The target was a BRO-N domain-containing protein from Staphylococcus.

Target sequence (residues cited without a prefix): MIKQIFNDKEIRFIEKEDEYWAVAGDVAKVLGYSHTPHMTRLLDESEKAVHNVVTVKGKQNAVIILEIGIYEAIWNSRRDEAQEF

Starting antibody Fv (heavy chain H:, light chain L:, each numbered sequentially): VH: QVQLVQSGAEVKKPGSSVKVSCKASGYTFKRQLINWVRQAPGQGLEWMGRVLLSRGGPDYAEKFKKRVTITADKSTSTAYMELSSLRSEDTAVYYCARFRWGSYRSVYWGQGTLVTVSS VL: EIVLTQSPDFQSVTPKEKVTITCSANSAVVFFYWYQQKPDQSPKLWVHGATKLASGVPSRFSGSGSGTDFTLTINSLEAEDAATYYCHHGDFFYVTFGGGTKVEIK

The two are predicted to dock like this:
């Protein structure tokens, strides 16, 4: 598991089959989504998976997303903000 | 295999604009992130920006933000980079590239497009 | 903003000698790569994940380091290794390249 700081928030990355996947909940926090499923429901199935992640409370299943899914989430966040206005 | 094929070399006068194209072949993927990188003669690689073919919506390096326009035509799997108000220091080879952090299987570079800005 | 600083800018090295290229980041980076570029060619992925050689890269090359300090090493320089080497970081906020290190045969 690899961790990188973005805007004072940590994103966890999982190496899987020579690719890095981000923990979706961490990405949602950085992007300001109130609930992770609001971010991930718009992503293609090939861009997300479920992975067992070690937390302070033990191992839990978490959604992970590929790089392209992060870019799509960024664009969806900008679109949602415009529509809310 | 995926290939990135760029438009041909161009000679431009100062003050004009140039538009370079980058076509992705092997075209079953709607969701490609195309980056633009330039290299002046004898100089290093300089990232300019990127676009998601399926959505457009470019992301620009701050240095180029006011002069570059990056667009995509998802129906033809083609990305475009337009640089305006050309100066002699804009003489460079312009590359498009598809690379993803964490994956070496998805690293592809176009052949490069030489843009020469001279009077 | 992420800045990668490569050293040295240039090396002229006797064949069979060791080449060491360094790259320092102004803050810790995780996604780190080395590219090789020969004249009139597109860059080629050489090392990914800081330490993993790309397909077809000779075993005389090695990558090492993590965080802010990274090294590319050529254990015994061959003629075909004369090229410019770039370090690179890219994520969804920052994309940057080092200034490059040109390696020539003495």
């Amino acid at each position: 598991m690899i961790k990188q700081i973005f805007n004072d928030k940590e994103i966890r990355f999982i190496e899987k089959e020579d690719e890095y996947w981000a923990v979706a909940g961490d990405v949602a926090k950085v992007l300001g989504y109130s609930h992770t499923p609001h971010m991930t429901r718009l992503l293609d199935e090939s861009e997300k998976a479920v992975h067992n992640v070690v937390t302070v409370k033990g191992k839990q299943n978490a959604v992970i997303i590929l790089e392209i899914g992060i870019y799509e989430a960024i664009w969806n966040s900008r679109r949602d903000e415009a529509q809310e206005f | 295999q995926v290939q990135l094929v760029q438009s041909g070399a161009e000679v431009k006068k100062p003050g004009s604009s140039v538009k370079v194209s980058c076509k992705a072949s092997g075209y079953t993927f709607k969701r490609q992130l195309i980056n633009w990188v330039r290299q002046a003669p004898g100089q290093g690689l300089e990232w300019m920006g990127r676009v998601l073919l399926s959505r457009g919506g470019p992301d620009y390096a701050e240095k180029f933000k006011k002069r570059v326009t990056i667009t995509a035509d998802k129906s033809t799997s083609t990305a475009y980079m337009e640089l305006s108000s050309l100066r002699s220091e804009d003489t460079a080879v312009y590359y498009c590239a598809r690379f993803r952090w964490g994956s070496y299987r998805s690293v592809y570079w176009g052949q490069g497009t030489l843009v020469t800005v001279s009077s | 903003e992420i800045v990668l600083t490569q050293s040295p800018d240039f090396q002229s090295v006797t064949p069979k000698e060791k080449v060491t290229i360094t790259c320092s980041a102004n803050s810790a980076v995780v996604f780190f790569y080395w590219y090789q570029q020969k004249p009139d060619q597109s860059p080629k992925l050489w090392v990914h994940g800081a330490t993993k050689l790309a397909s077809g890269v000779p075993s005389r090359f090695s990558g090492s380091g993590s965080g802010t300090d990274f090294t590319l090493t050529i254990n015994s320089l061959e003629a075909e290794d004369a090229a410019t080497y770039y370090c690179h970081h890219g994520d969804f906020f920052y994309v940057t390249f080092g200034g490059g290190t040109k390696v020539e045969i003495k």

Every structure and every verdict on binding came from a computed prediction, not a measurement.

## Variant 1

Methionine in place of H:Arg55 and asparagine in place of both H:Trp101 and H:Ser103 left the ranking about level, and the starting design remained the parent. H:Asn101 still hydrogen-bonded to Glu67 but lacked the tryptophan's contacts with Phe13, Tyr20 and Ile70. H:Met55 met Glu72, and position 103 shifted from Glu19 to Asp18. Gains and losses may have cancelled.

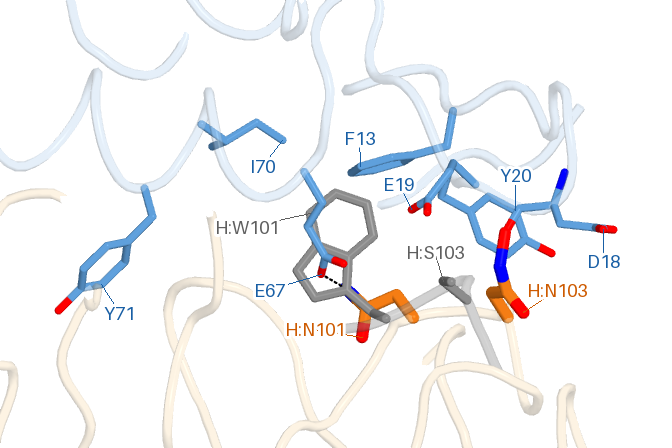
Asparagines (orange) in place of H:Trp101 and H:Ser103 (gray), with target residues including Asp18 and Glu67 (blue). Dashes in these pictures mark polar contacts in a single prediction; the text follows the consensus of the predictions, so the two can differ.

## Variant 2

With methionine in place of H:Gly57 and leucine in place of both H:Trp101 and L:Phe93, the modelled interface improved, and this became the parent. Glycine had offered only a backbone hydrogen bond to Trp75, whereas the flexible, nonpolar methionine lay against Tyr71, Ile74, Trp75 and Arg78. Both leucines reached less of the target than their aromatic predecessors. The added packing may have outweighed those losses, though no mutation was tested alone.

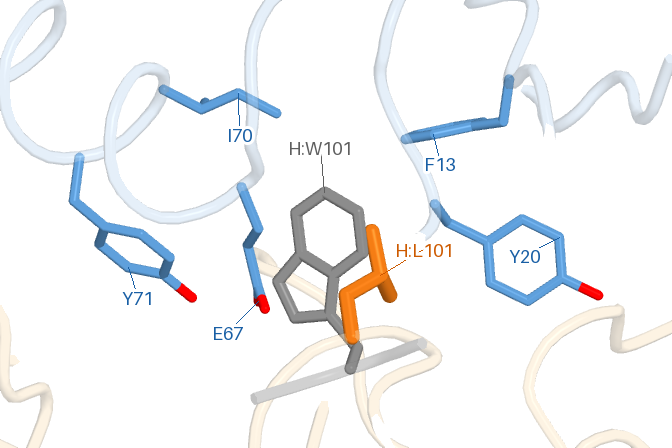
Leucine in place of H:Trp101, near Phe13 and Glu67.

## Variant 3

Methionine in place of H:Leu52 and arginine in place of H:Phe99 ranked better, and both were kept. H:Arg99 formed a salt bridge with Glu67, where phenylalanine had made no lasting contact. H:Met52 held Tyr71 but released Ile68. Elsewhere, H:Lys30 paired with Asp44 and H:Asp59 with Arg78, while H:Arg31 lost Glu47. Better overall charge matching was a plausible cause.

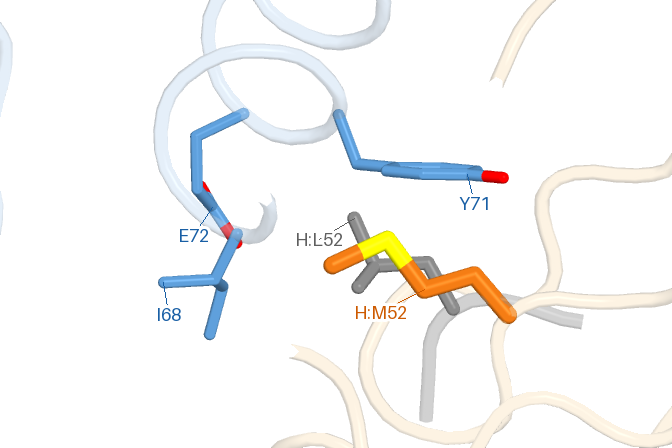
Methionine in place of H:Leu52, beside Ile68 and Tyr71.

## Variant 4

Glutamine in place of H:Asp59, tyrosine in place of L:Leu93 and isoleucine in place of L:Tyr94 made the modelled interface deteriorate sharply. Neutral glutamine gave up the Arg78 salt bridge. Isoleucine reproduced neither L:Tyr94's packing against Phe6 nor its hydrogen bond to the Asn7 backbone. L:Tyr93 reached both residues, apparently without compensating.

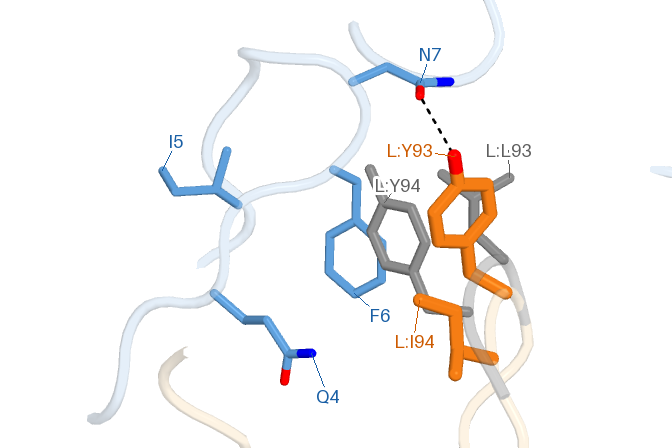
Tyrosine in place of L:Leu93 and isoleucine in place of L:Tyr94, near Phe6 and Asn7.

## Variant 5

Carrying glutamate in place of L:Ser27, valine in place of L:Phe92 and tryptophan in place of L:Leu93, this variant was expected to be a much weaker binder. L:Phe92 had filled a hydrophobic patch formed by Phe6, Ile11, Val30, Ile70, Tyr71 and Ile74. Of these, the short valine reached only Ile70 and Tyr71. L:Trp93 picked up Phe6, Ile11 and Val30, but dividing the patch seemed a poor substitute. Position 27 stayed out of contact.

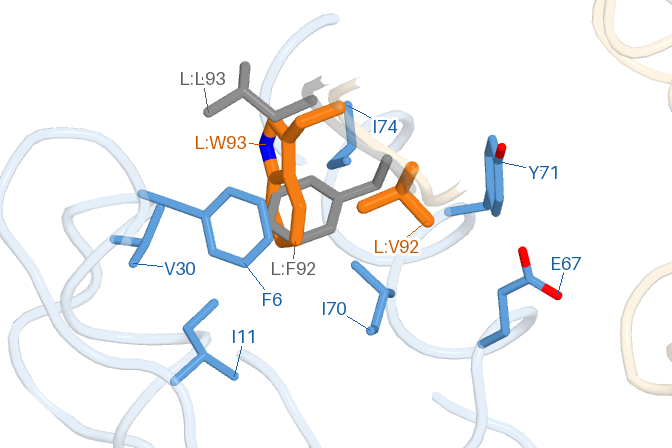
Valine in place of L:Phe92 and tryptophan in place of L:Leu93, among Phe6, Ile11 and Tyr71.

## Variant 6

Glutamine in place of H:Met57, together with tryptophan in place of L:Asp91, ranked far worse than the parent. Glutamine hydrogen-bonded to Trp75 but surrendered the packing against Tyr71, Ile74 and Arg78. The bulky tryptophan lay against Phe13 and Glu67, abandoning aspartate's Phe6 contact and Gln4 hydrogen bond. L:His89 also lost Gln4. Either mutation could have been costly.

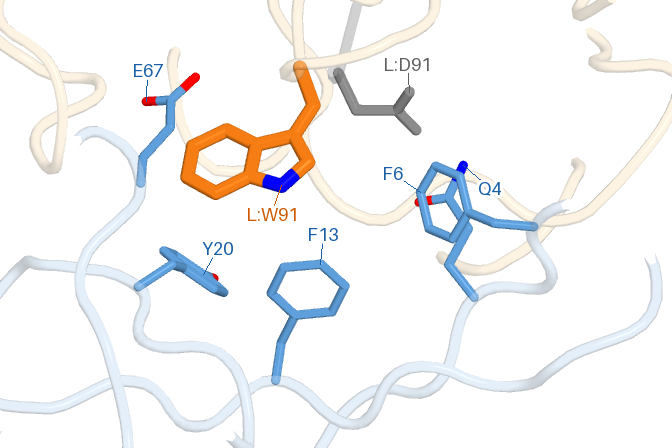
Tryptophan in place of L:Asp91, with Gln4, Phe13 and Glu67.

## Variant 7

With asparagine in place of H:Ser54, phenylalanine in place of H:Met57 and serine in place of L:Asp91, the modelled interface deteriorated. Asparagine gained a hydrogen bond to Glu72, but phenylalanine missed Tyr71, and serine exchanged the Gln4 hydrogen bond for a backbone one to Tyr71. The H:Lys30–Asp44 and H:Asp59–Arg78 salt bridges also disappeared, perhaps tipping the balance.

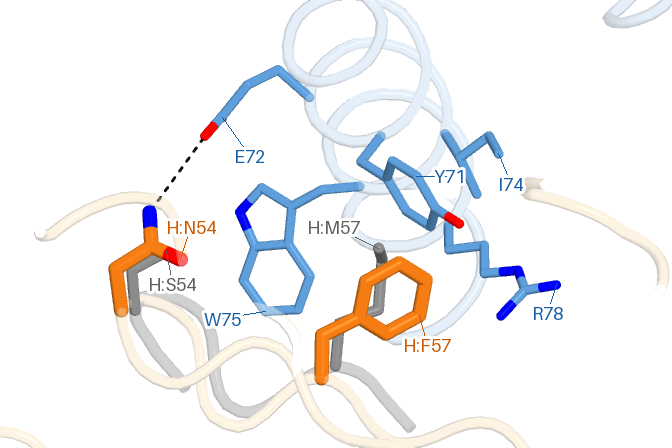
Phenylalanine in place of H:Met57 and asparagine in place of H:Ser54, near Glu72 and Trp75.

## Variant 8

Histidine in place of H:Arg50 and leucine in place of L:Phe92 gave a design expected to be a far weaker binder. The shorter histidine still touched Tyr71 but no longer hydrogen-bonded to it. Leucine retained only Ile70 and Tyr71 from the hydrophobic patch, suggesting that nonpolar character without the ring's reach was insufficient.

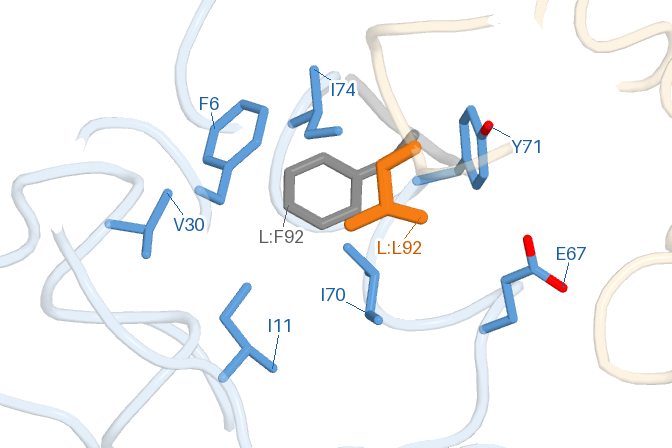
Leucine in place of L:Phe92, with Phe6, Ile70 and Tyr71.

## Variant 9

This variant had alanine in place of H:Pro58, tyrosine in place of H:Arg99 and serine in place of L:Tyr94, and it ranked worse. Each position lost a polar link: the backbone hydrogen bond to Arg78, the Glu67 salt bridge and the Asn7 hydrogen bond, respectively. The small serine also left Phe6. A new salt bridge between H:Arg100 and Glu19 was apparently too little in return.

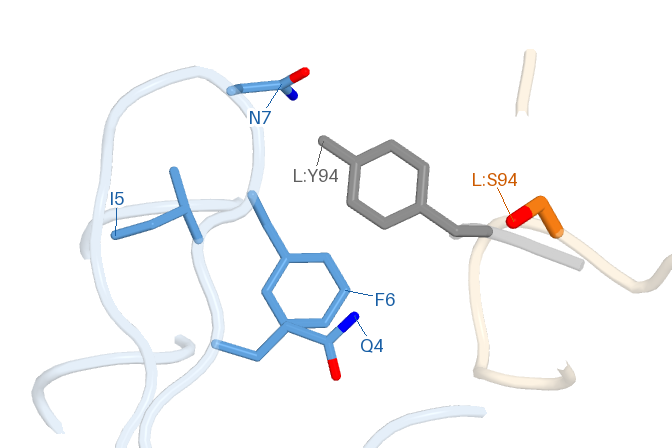
Serine in place of L:Tyr94, near Phe6 and Asn7.

## Variant 10

After phenylalanine went in place of H:Arg55, alanine in place of H:Pro58 and serine in place of L:Val95, the modelled interface deteriorated. Phenylalanine preserved the Trp75 contact but, lacking charge, could not pair with Glu72. Alanine again only grazed Arg78, and position 95 had no stable contact either way. The lost polar links probably mattered.

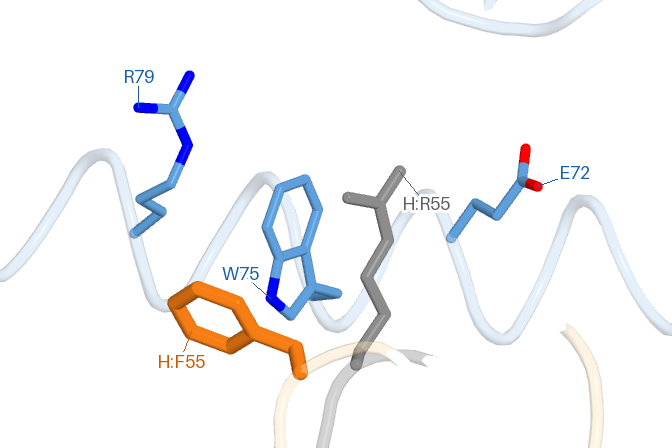
Phenylalanine in place of H:Arg55, beside Glu72 and Trp75.

## Variant 11

With lysine in place of H:Arg31, arginine in place of H:Ser103 and glycine in place of H:Arg105, the design was expected to be a stronger binder and became the parent. H:Lys31 kept the Ile68 contact and bridged to Asp44 and Glu47, as H:Lys30 let go of Asp44. H:Arg103 engaged Glu19 through packing and a backbone hydrogen bond, where serine had been idle. Glycine forfeited a salt bridge with Asp18. On balance, the rearrangement seemed to suit these acidic surfaces.

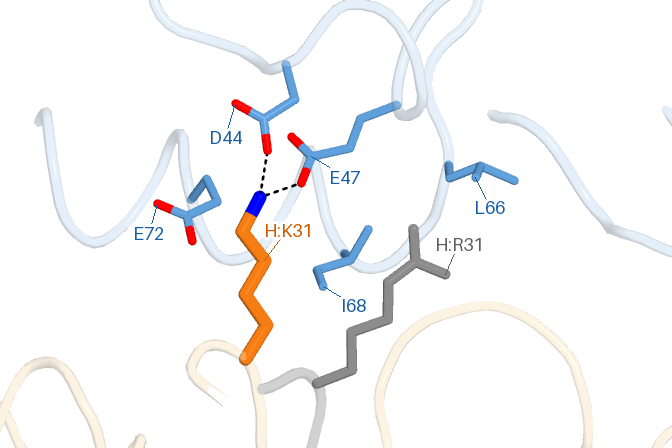
Lysine in place of H:Arg31, with Asp44, Glu47 and Ile68.

## Variant 12

Isoleucine in place of H:Leu101 and serine in place of L:Asp91 ranked worse than the new parent. Isoleucine touched Ile68 and Tyr71 just as leucine had. Serine only brushed Gln4, Phe6 and Tyr71, all of which aspartate had engaged. The visible loss thus centred on L:Ser91, although a cost from isoleucine's branching could not be excluded.

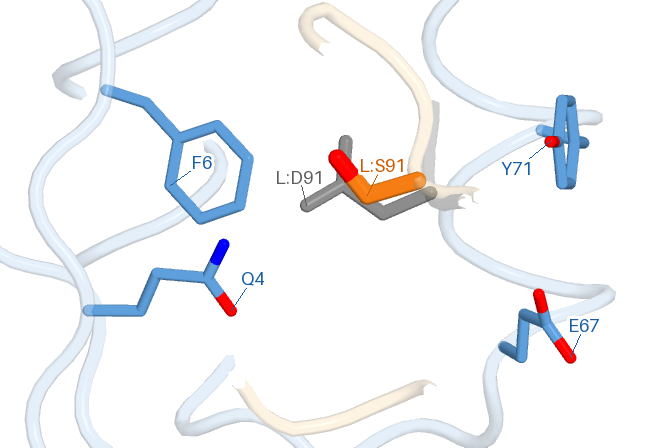
Serine in place of L:Asp91, near Gln4, Phe6 and Tyr71.

## Variant 13

Given histidine in place of L:Ala28, isoleucine in place of L:Val29 and asparagine in place of L:Tyr94, the modelled interface deteriorated badly. Position 28 remained peripheral, and isoleucine gained contact with Gln4, while L:His89 lost its hydrogen bond there. Like isoleucine and serine earlier, L:Asn94 held neither Phe6 nor Asn7, suggesting a need for tyrosine's long, hydroxyl-tipped aromatic side chain.

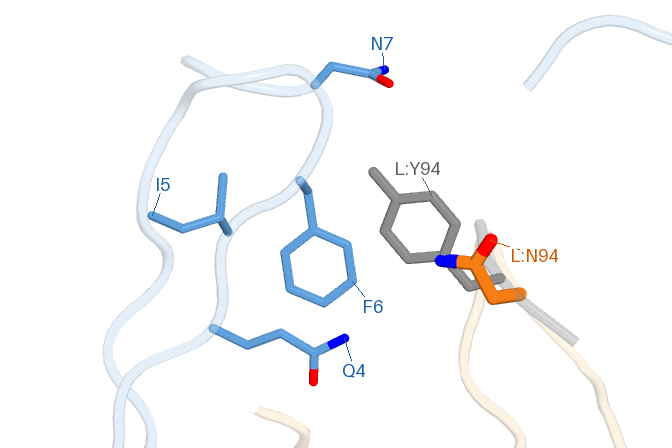
Asparagine in place of L:Tyr94, with Phe6 and Asn7.

## Variant 14

Tyrosine in place of H:Arg103 and tryptophan in place of L:Phe92 were predicted to make a weaker binder. Tyrosine largely lost hold of Glu19. Tryptophan covered most of the hydrophobic patch, trading Val30 for Phe13, while L:Tyr94 lost its Asn7 hydrogen bond. Retained aromatic coverage might explain why the drop was milder than in variants 5 and 8.

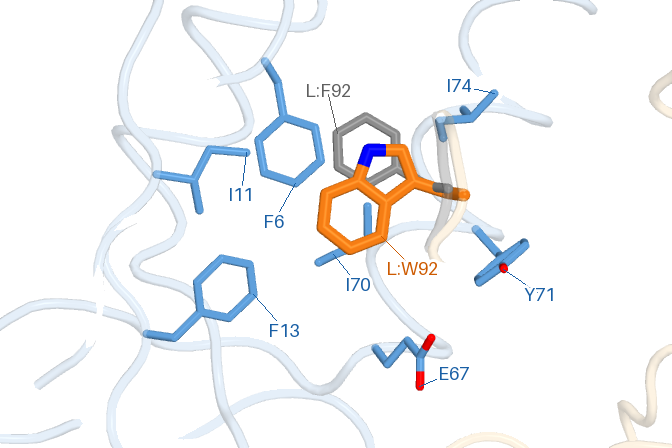
Tryptophan in place of L:Phe92, among Phe6, Phe13 and Ile74.

## Variant 15

Arginine in place of H:Lys31, leucine in place of H:Met52 and alanine in place of H:Pro58 ranked much worse. The first two restored starting residues: arginine paired with Glu47 but not Asp44, and leucine lost methionine's contact with Trp75. Arg78 lost both its hydrogen bond to the H:Pro58 backbone and its salt bridge with H:Asp59. The damage could not be assigned to one mutation.

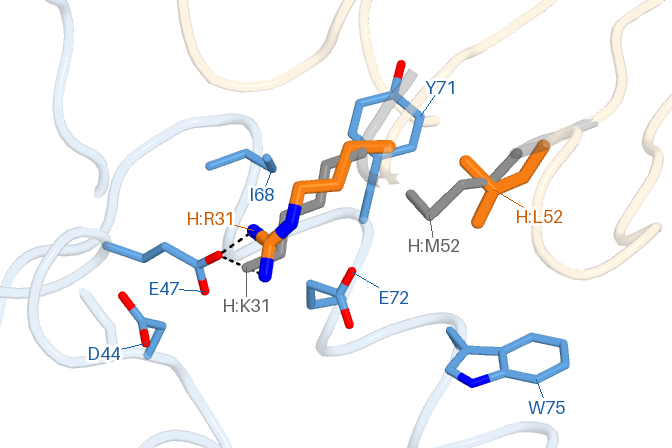
Arginine in place of H:Lys31 and leucine in place of H:Met52, with Asp44, Glu47 and Trp75.

## Variant 16

With phenylalanine in place of H:Tyr104, tyrosine in place of L:Phe31 and aspartate in place of L:Phe92, the modelled interface deteriorated greatly. H:Phe104 gained contact with Asp18, and L:Tyr31 hydrogen-bonded to the Tyr20 backbone. Aspartate, however, vacated much of the hydrophobic patch and set a negative charge near Glu67, probably adding repulsion to the lost packing.

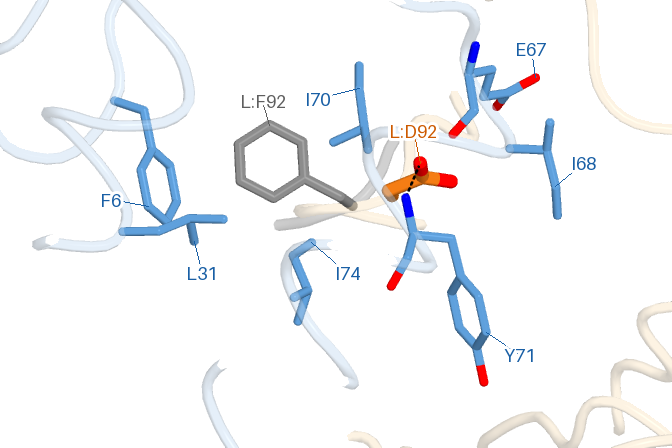
Aspartate in place of L:Phe92, near Glu67, Ile70 and Tyr71.

## Final design and lessons

Variant 11 was the best overall, ranking far better than the start, with a confidently predicted interface. It carried H:Lys31, H:Met52, H:Met57, H:Arg99, H:Leu101, H:Arg103, H:Gly105 and L:Leu93.

Final sequence: VH: QVQLVQSGAEVKKPGSSVKVSCKASGYTFKKQLINWVRQAPGQGLEWMGRVMLSRGMPDYAEKFKKRVTITADKSTSTAYMELSSLRSEDTAVYYCARRRLGRYGSVYWGQGTLVTVSS VL: EIVLTQSPDFQSVTPKEKVTITCSANSAVVFFYWYQQKPDQSPKLWVHGATKLASGVPSRFSGSGSGTDFTLTINSLEAEDAATYYCHHGDFLYVTFGGGTKVEIK

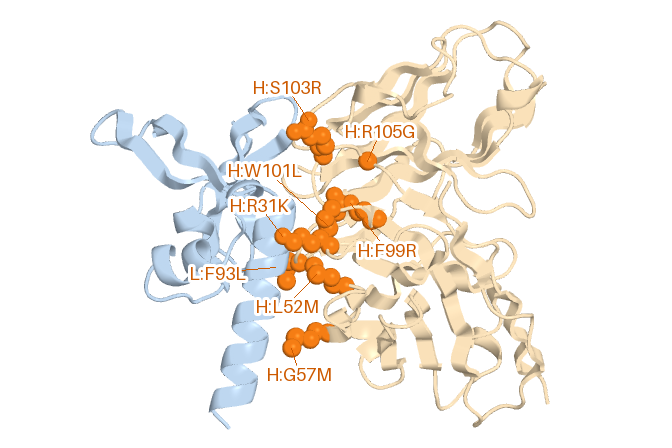
The final complex, with the target pale blue, the binder pale orange and mutated side chains as orange spheres.

Because mutations came in groups, preferences at single positions remained inferences. In the third light-chain binding loop, the predictions favored the starting residues at three sites: L:Phe92 across the hydrophobic patch, L:Tyr94 against Phe6 and Asn7, and L:Asp91 hydrogen-bonded to Gln4. Every variant replacing one of them ranked lower.

In the heavy chain, they favored complementary charges: H:Lys31 at Asp44 and Glu47, H:Arg55 at Glu72, H:Arg99 at Glu67, H:Arg103 beside Glu19 and H:Asp59 at Arg78. They also favored flexible methionines at 52 and 57 around Trp75, and H:Pro58 with its backbone bonded to Arg78. Leucine sufficed in place of H:Trp101 and L:Phe93. The changes to avoid, by these predictions, were shrinking, enlarging or charging L:Phe92, shortening L:Tyr94, and neutralizing the partners of Glu67 and Arg78.